Side-Chain Swaps in an Antibody Fv Against a DUF433 Domain Protein

The target was a DUF433 domain-containing protein from Chloroflexota, and the binder was an antibody Fv, with a heavy chain (HC) and a light chain (LC). Every structure and every binding effect described here was computed, not measured in a laboratory. Residues are numbered sequentially along each chain as shown.

Target sequence: MTIERTTHPYIIRNTAIYAGEPIIEGTRTTVRHVILLFQSGQDPEEIADSQHLSLAQVYDAISYFYDHEEEIRHYISHGE

Starting design, HC and LC: VH: EVQLVESGGGLVQPGGSLRLSCAASGYLSDDFLLHWVRQAPGKGLEWVGMIPWEWLFRRFNPNFKDRFTISADTSKNTAYLQMNSLRAEDTAVYYCATSNTKINALDYWGQGTLVTVSS VL: DIQMTQSPSSLSASVGDRVTITCKSSQSIYSLYRKRNRLAWYQQKPGKAPKLLIYWASTLQSGVPSRFSGSGSGTDFTLTISSLQPEDFATYYCQQSYGSSYTFGQGTKVEIK

A model of the two together, with the target as the first chain:
Amino acid sequence: MTIERTTHPYIIRNTAIYAGEPIIEGTRTTVRHVILLFQSGQDPEEIADSQHLSLAQVYDAISYFYDHEEEIRHYISHGE
Amino acid sequence: EVQLVESGGGLVQPGGSLRLSCAASGYLSDDFLLHWVRQAPGKGLEWVGMIPWEWLFRRFNPNFKDRFTISADTSKNTAYLQMNSLRAEDTAVYYCATSNTKINALDYWGQGTLVTVSS
Amino acid sequence: DIQMTQSPSSLSASVGDRVTITCKSSQSIYSLYRKRNRLAWYQQKPGKAPKLLIYWASTLQSGVPSRFSGSGSGTDFTLTISSLQPEDFATYYCQQSYGSSYTFGQGTKVEIK
């Protein structure tokens, strides 16, 4: 397995988890999943509660999405 | 202003299945969310679940997760509620309703369609 | 899940009366992101679909008469009708949109005295 750090302190890639899709470090929660919840009308603190994450982790995932929008939109379109 | 029309209700035997449709028309914003809400005769409102139009990601009331599925066909501006393994307590008027991420409240409602589960 | 409890379950009132309905959530429904409470009020007449009256606890929906108002914060919320009109005899529901499931109060029936 290979862990690849990003410029976002809570976001990593792990080649053993979802083929390296960006995840929140220490979890199996993808940036993609956080964004889908956010777009379904859940606010950051609701996502934090439901996914057992800190607000910092949730906001970092949202920030990562806006820095890497094309990448995450690709996972949304092709990850299913 | 959005118009919603439900269809597909009717009489079904316990254990049966039924698919409800919700046809949407009018202005559909990019953050449009479609919900199903039901109301048993003489009872209050119960949220079934929702699907965001653009992302087609689903959220469900856990009470329905195993038996009900929400889907949408955006080319037809239509959402669906697939109901399986129906029970007498599923007898209700089923409404579709809309929200968006700006207000997170159910601002437009259809007329409802009656589902009766009876032997 | 967040439970919503309305009181009273029913009330009888006359045209012109001031009517107050309360709604209590089992936990705070205040959104830090929105700086607002994620609570809505609906009116439902027999045989009709519900109609949105108020969202974010106190914001009046377009087309709703100004005699309707909402207040409250955190867990305790109130719908007020300042001067009841004949068309206001209906059942009223509160609803939270904070949690992973939306939930409604059990309803308050407002009847003519």

The starting design sat over a helix of the target, the polar turn after it, and the beginning of the next helix. CDR-H2 covered the first helix: HC Trp55 packed on target Leu36, Gln39, Arg73 and Ile76, with a hydrogen bond to Gln39, while HC Phe57 packed on His33, Leu36 and Leu37. HC Met50 and Pro52 lay against Ser40, and HC Arg59 reached Ser40 and Gln42. CDR-L1 faced the acidic side, where LC Arg34 and Arg38 formed salt bridges with Asp43, and Arg38 another with Glu46. This design was the first incumbent, the reference for each variant until a better one replaced it.

The first variant carried two CDR-L1 swaps, LC S31D and L32I. The result was a large predicted loss, and the incumbent stayed. LC Ser31 had hydrogen-bonded to target Asp43 and Glu45, and LC Leu32 had met Glu45 through its backbone. The model could not place the variant reliably. A likely reason is charge, since S31D set an acid beside two acids, though L32I was not tested apart from it.

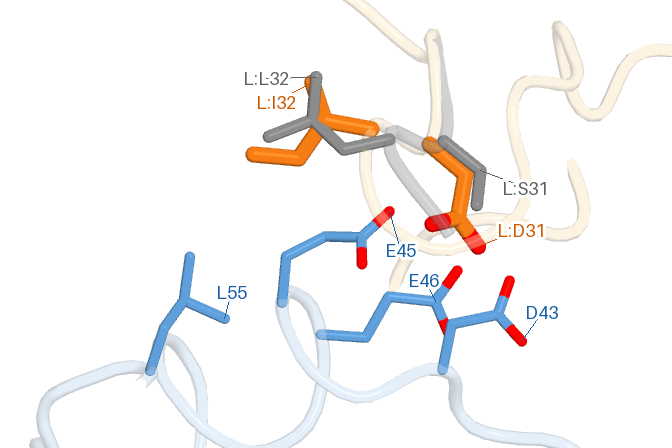
LC S31D and L32I near target Asp43, Glu45, Glu46 and Leu55, laid onto the earlier pose, with the old side chains gray, the new ones orange and the target blue. Dashes in these pictures mark polar contacts in a single prediction; the text goes by what most predictions agree on, which may be fewer bonds.

Next came HC F57L and R59V together with LC Y33H. Predicted affinity fell sharply, so the incumbent was kept. HC Phe57 had packed on the helix, HC Arg59 had hydrogen-bonded to the backbone of Ser40, and LC Tyr33 had packed on Phe38, Asp43 and Pro44. No trustworthy arrangement of the complex emerged. The swaps removed two aromatic rings and a positive charge, which probably hurt, but the shares cannot be separated.

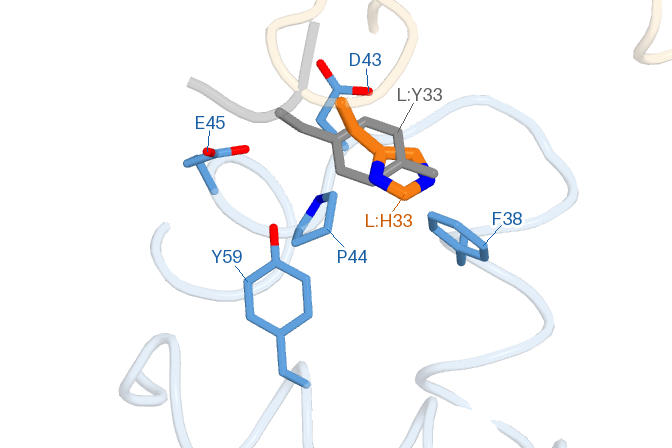
LC Y33H beside target Phe38, Asp43, Pro44, Glu45 and Tyr59.

The third variant paired HC M50Q with LC S31N. By the model it was much less likely to bind, and the incumbent stood. HC Met50 had packed on Ser40, and LC Ser31 had hydrogen-bonded to Asp43 and Glu45. Both new residues were polar and uncharged, and the modelled interface was too uncertain to show what they did. The earlier contacts alone do not explain so large a drop.

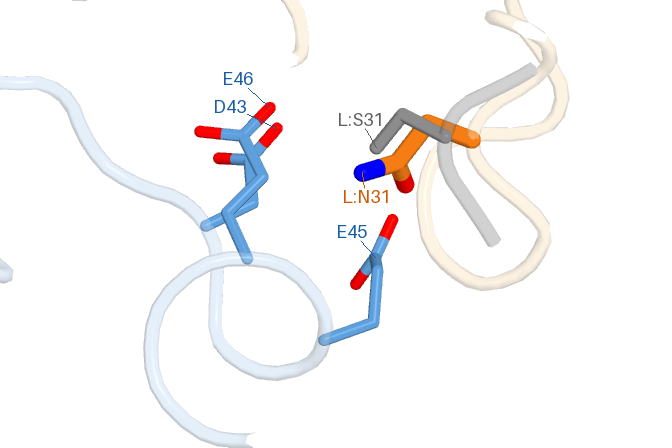
LC S31N laid onto the earlier pose, with target Asp43, Glu45 and Glu46.

HC W55Y, HC K102P and LC R38K were then tried together. The predicted effect was essentially neutral, and the incumbent was retained. HC Tyr55 still packed on Leu36, Gln39 and Ile76, but lost the packing on Arg73 and the hydrogen bond to Gln39. LC Lys38 kept its hydrogen bond to the Gly41 backbone and its salt bridges with Asp43 and Glu46. HC position 102 had no steady contact before or after. The swaps at 55 and 38 preserved an aromatic ring and a positive charge, which may be why little changed.

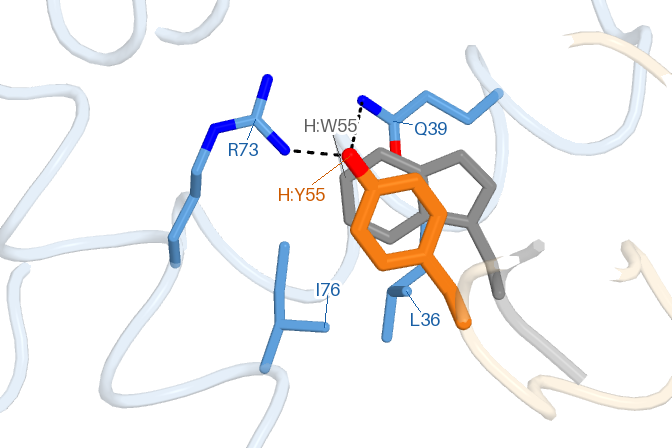
HC W55Y against target Leu36, Gln39, Arg73 and Ile76.

Another triple variant combined HC W55D, HC N104L and LC R34W. It was predicted to destabilize the complex severely, and the incumbent remained. HC Trp55 had covered Leu36 and Ile76, LC Arg34 had paired with Asp43, and HC Asn104 had only brushed Gly41. The model gave no dependable placement. Putting an acid where a large aromatic had met nonpolar residues, and removing a positive charge facing Asp43, both plausibly contributed; the variant cannot rank them.

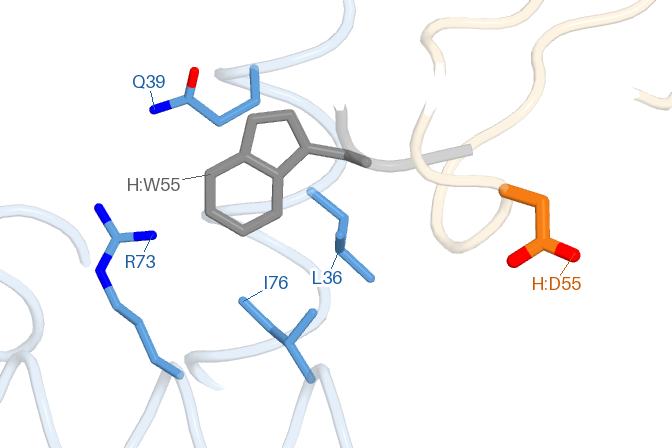
HC W55D laid onto the earlier pose, with target Leu36, Gln39, Arg73 and Ile76.

The sixth variant held HC L33D, HC N104W and LC Y33D. Again the predicted loss was large, and the incumbent was unchanged. HC Leu33 had made slight contact with Gln39 and Ser40, and HC Asn104 with Gly41, whereas LC Tyr33 had packed on Phe38, Asp43 and Pro44 and used its backbone to hydrogen-bond to Glu45. The new interface could not be resolved. Placing LC Asp33 near Asp43 and Glu45 probably brought like charges together, although the HC swaps may also have mattered.

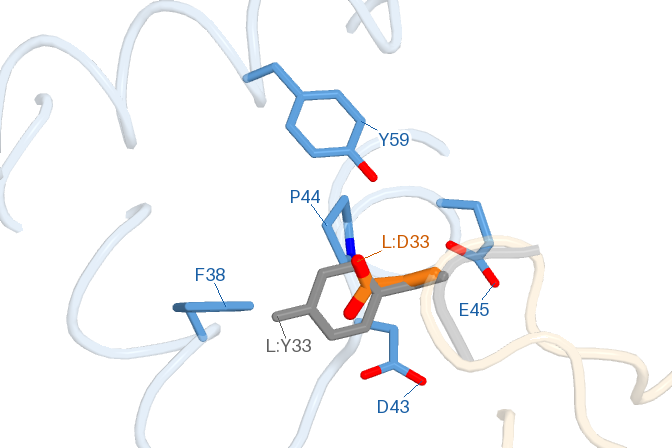
LC Y33D laid onto the earlier pose, with target Phe38, Asp43, Pro44, Glu45 and Tyr59.

Three CDR-L1 swaps followed: LC Y30R, L32F and R34Q. The predicted effect was strongly negative, and the incumbent held its place. LC Tyr30 had touched Glu45 only lightly, LC Leu32 had used its backbone to reach Glu45, and LC Arg34 had packed on and paired with Asp43. The complex could not be modelled with confidence. Loss of the charge at LC 34 is a reasonable suspect, but the other two swaps cloud the case.

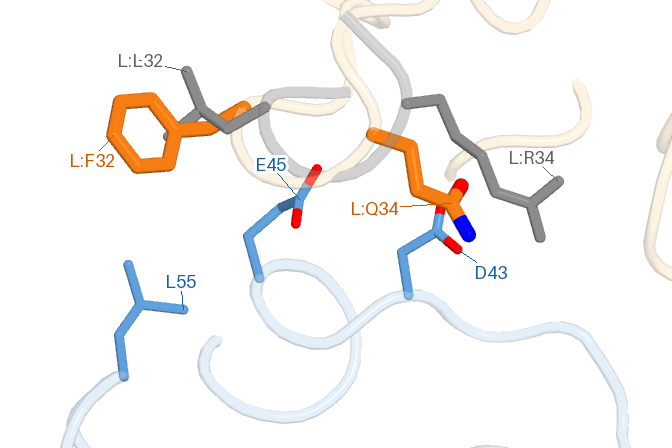
LC R34Q and L32F laid onto the earlier pose, with target Asp43, Glu45 and Leu55.

HC R59Y, LC Y30F and LC Y98P made up the eighth variant. Predicted affinity fell by a wide margin, leaving the incumbent in place. HC Arg59 had packed on Ser40 and Gln42 and hydrogen-bonded to the Ser40 backbone; LC Tyr98, in CDR-L3, had packed on Glu45. The model no longer supported a clear interface. Tyrosine lacks arginine's positive charge and proline lacks tyrosine's ring, so either swap could have weakened the fit.

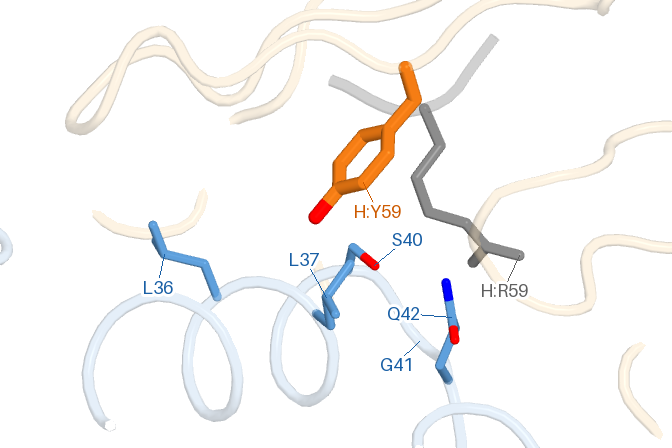
HC R59Y near target Leu36, Leu37, Ser40, Gly41 and Gln42.

A single swap, HC L33N in CDR-H1, was tested next. It brought a plain predicted gain and became the new incumbent. HC Asn33 itself touched only Ser40, and lightly, where Leu33 had also grazed Gln39. Nearby, HC Arg59 gained a hydrogen bond to Ser40 while losing its packing there. The gain belongs to this swap alone, perhaps because a polar side chain suits the polar surface around Ser40 better than leucine does.

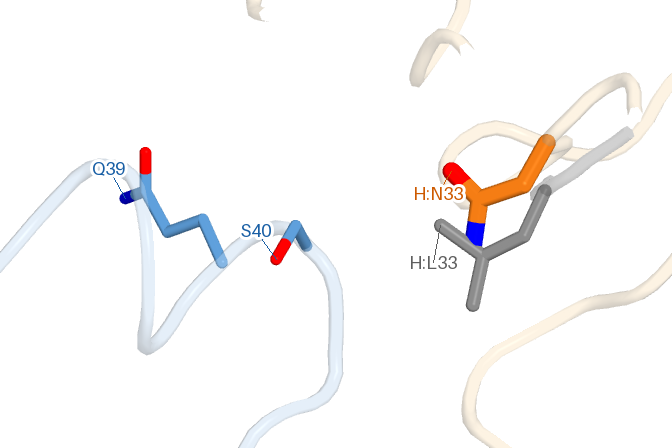
HC L33N beside target Gln39 and Ser40.

To that incumbent, the next variant added HC P52Y and LC R38H. The model predicted a further plain gain, and both swaps were carried forward. HC Tyr52 packed on Gln39 as well as Ser40, and HC Asn33 now hydrogen-bonded to the Ser40 backbone. LC His38 kept a hydrogen bond to Asp43 but gave up arginine's salt bridge there and its bond to the Gly41 backbone. HC Met50 also lost its packing on Ser40. The larger, aromatic Tyr52 may have more than repaid these losses, but the pair was not separated.

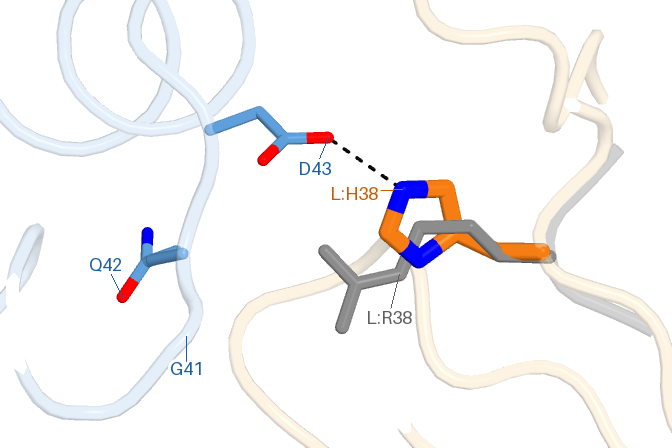
LC R38H facing target Gly41, Gln42 and Asp43.

HC W55I and LC Y98N came next. The variant was much less likely to bind, by the model, so the incumbent stayed. HC Ile55 kept Leu36 but lost Ile76 and Ser77, and LC Asn98 merely grazed Asp43 and Glu46, where Tyr98 had packed on Glu46. A new salt bridge from HC Arg59 to Glu46 did not make up the difference. Both swaps replaced an aromatic side chain with a smaller one, which fits the lost packing.

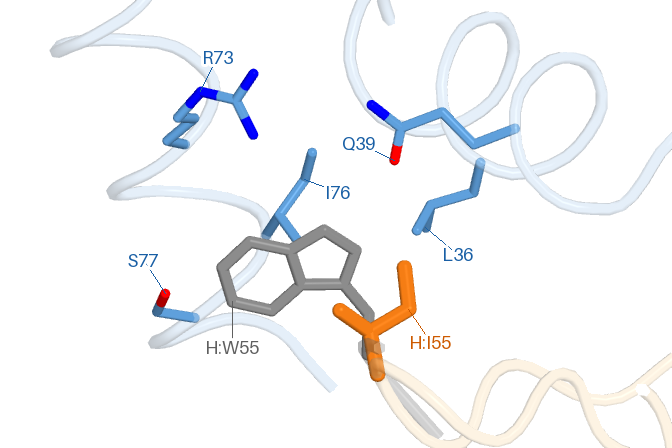
HC W55I near target Leu36, Gln39, Arg73, Ile76 and Ser77.

The following variant joined HC Y52F to LC Y98E. A large predicted loss followed, and the incumbent was kept. HC Tyr52 had packed on Gln39 and Ser40, and LC Tyr98 on Glu46. The variant had no reliable modelled interface. LC Glu98 would have put an acid near Glu46, a likely source of repulsion, while the effect of removing only the hydroxyl from HC Tyr52 remained unknown.

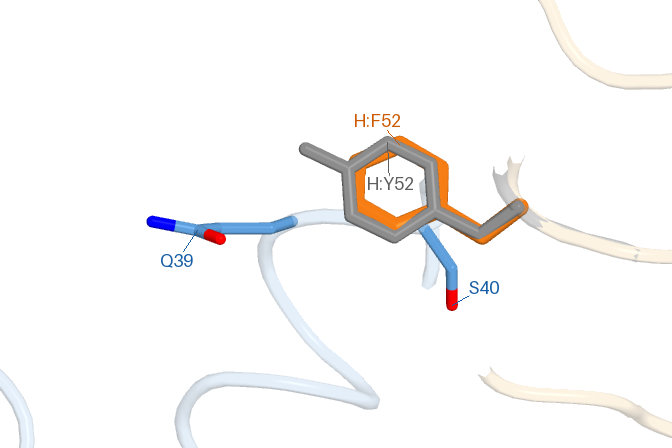
HC Y52F laid onto the earlier pose, with target Gln39 and Ser40.

HC F57Y, HC N104S and LC G99S were tried together. They gave a plain predicted loss, and the incumbent stood. HC Tyr57 still packed on Leu36 and Leu37 but no longer on His33. HC Ser104 lost the hydrogen bond that Asn104 had made to the Gly41 backbone, and LC position 99 still only grazed Glu46. The added hydroxyl at HC 57 may have suited the leucines poorly, though the loss at HC 104 is an equally fair candidate.

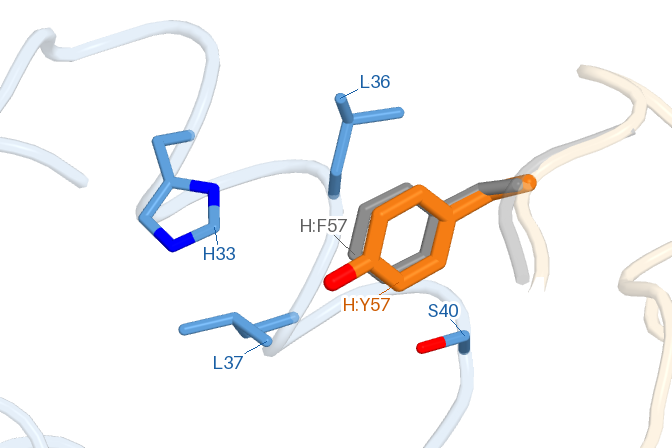
HC F57Y against target His33, Leu36, Leu37 and Ser40.

HC F57G and LC Y98D formed the next variant. It was predicted to destabilize the complex strongly, so nothing was carried forward. HC Phe57 had packed on His33, Leu36 and Leu37, and LC Tyr98 on Glu46. No firm interface could be modelled. Glycine has no side chain to cover the helix, and aspartate would have faced an acid; both probably counted against the variant.

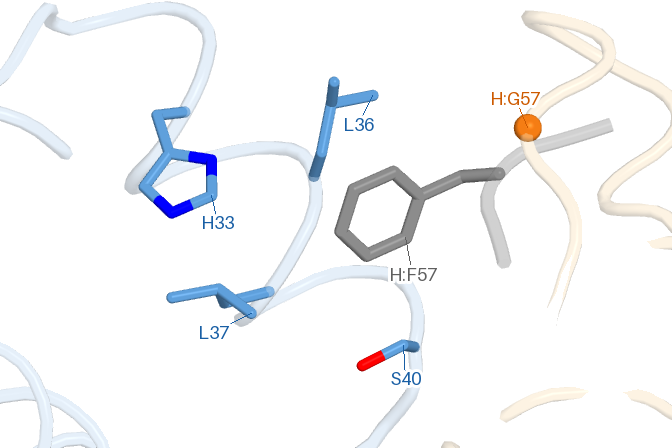
HC F57G at target His33, Leu36, Leu37 and Ser40.

Three HC swaps were then combined: E54K, N104L and L106M. Predicted affinity rose plainly, and all three entered the incumbent. HC Leu104 exchanged Asn104's hydrogen bond to the Gly41 backbone for packing on Gly41. Positions 54 and 106 had no steady target contact before or after. Elsewhere, HC Thr101 came to pack on Ser40, and LC Arg34 gained a hydrogen bond to the Gly41 backbone. Nonpolar packing by Leu104 may have helped, but the three swaps were never separated.

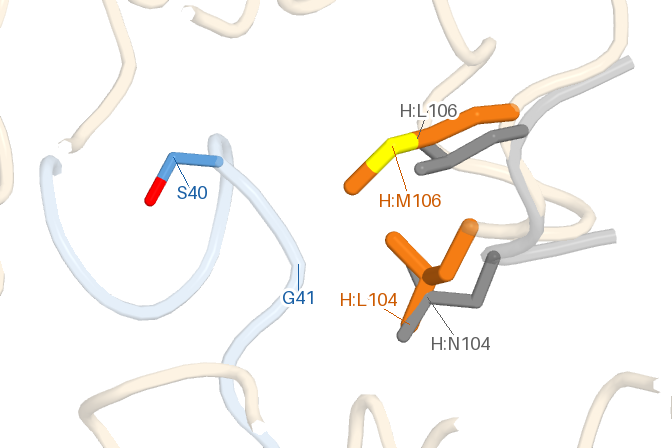
HC N104L and L106M near target Ser40 and Gly41.

One swap, LC R34M, made up the sixteenth variant. The predicted loss was large, and the incumbent remained. LC Arg34 had packed on Asp43, formed a salt bridge with it and hydrogen-bonded to the Gly41 backbone. With methionine there, the model lost confidence in the complex. As nothing else changed, the loss belongs to this position, most likely because methionine has no charge to pair with Asp43.

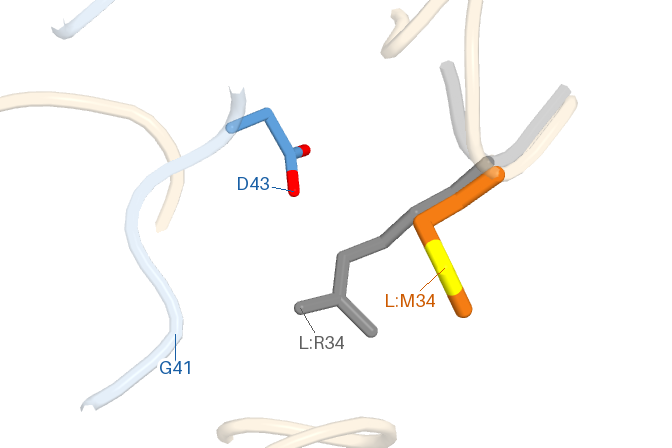
LC R34M laid onto the earlier pose, with target Gly41 and Asp43.

The last variant combined HC Y52N, LC L32I and LC Y98N. Its predicted effect was strongly negative, and the incumbent was not replaced. HC Tyr52 had packed on Gln39 and Ser40, LC Tyr98 on Glu46, and LC Leu32 had made only slight contact with Glu45. The variant's interface could not be placed securely. Losing two aromatic rings at once is a plausible cause, with no way to divide it between them.

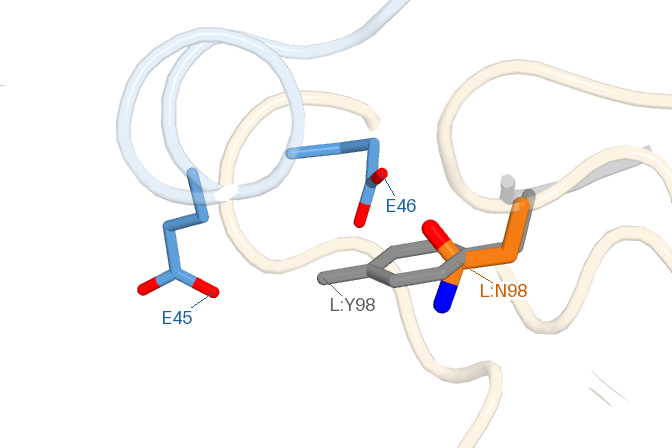
LC Y98N laid onto the earlier pose, with target Glu45 and Glu46.

The overall best design was therefore the incumbent from the fifteenth variant, carrying HC L33N, P52Y, E54K, N104L and L106M and LC R38H. Its predicted gain over the starting design was large.

Final design, HC and LC: VH: EVQLVESGGGLVQPGGSLRLSCAASGYLSDDFNLHWVRQAPGKGLEWVGMIYWKWLFRRFNPNFKDRFTISADTSKNTAYLQMNSLRAEDTAVYYCATSNTKILAMDYWGQGTLVTVSS VL: DIQMTQSPSSLSASVGDRVTITCKSSQSIYSLYRKRNHLAWYQQKPGKAPKLLIYWASTLQSGVPSRFSGSGSGTDFTLTISSLQPEDFATYYCQQSYGSSYTFGQGTKVEIK

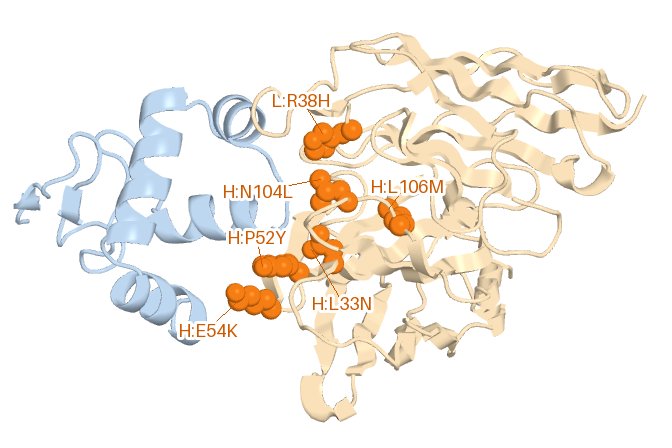
The whole final complex, with the target pale blue, the binder pale orange and the side chains that differ from the start shown as orange spheres.

The predictions favored a binder that matched three neighboring surfaces. On the helix around target Leu36, Leu37 and Ile76, they favored broad aromatic side chains: Trp at HC 55, where Tyr was tolerated in a mixed variant, and Phe at HC 57. Asp or Ile at 55, and Leu, Gly or Tyr at 57, appeared only in variants that lost.

Around Ser40 and Gly41, they favored Asn at HC 33, the one gain tied to a single swap. Tyr at HC 52 and Leu at HC 104 arrived in winning combinations, so their own shares are unproven; Leu104 had also appeared in a losing one. Arg at HC 59 was best left alone, since Val and Tyr there occurred only in losing groups.

On the acidic side, Arg at LC 34 had the clearest support, because R34M alone brought a large predicted loss. LC 38 was more forgiving: Lys and His both appeared in variants that held level or improved. Ser at LC 31 and Tyr at LC 33 and 98 were also worth keeping, though their replacements were always tested in company. The main thing to avoid was added negative charge facing Asp43, Glu45 and Glu46: every variant that placed an acid at LC 31, 33 or 98 fared much worse in prediction, even if other swaps shared the blame.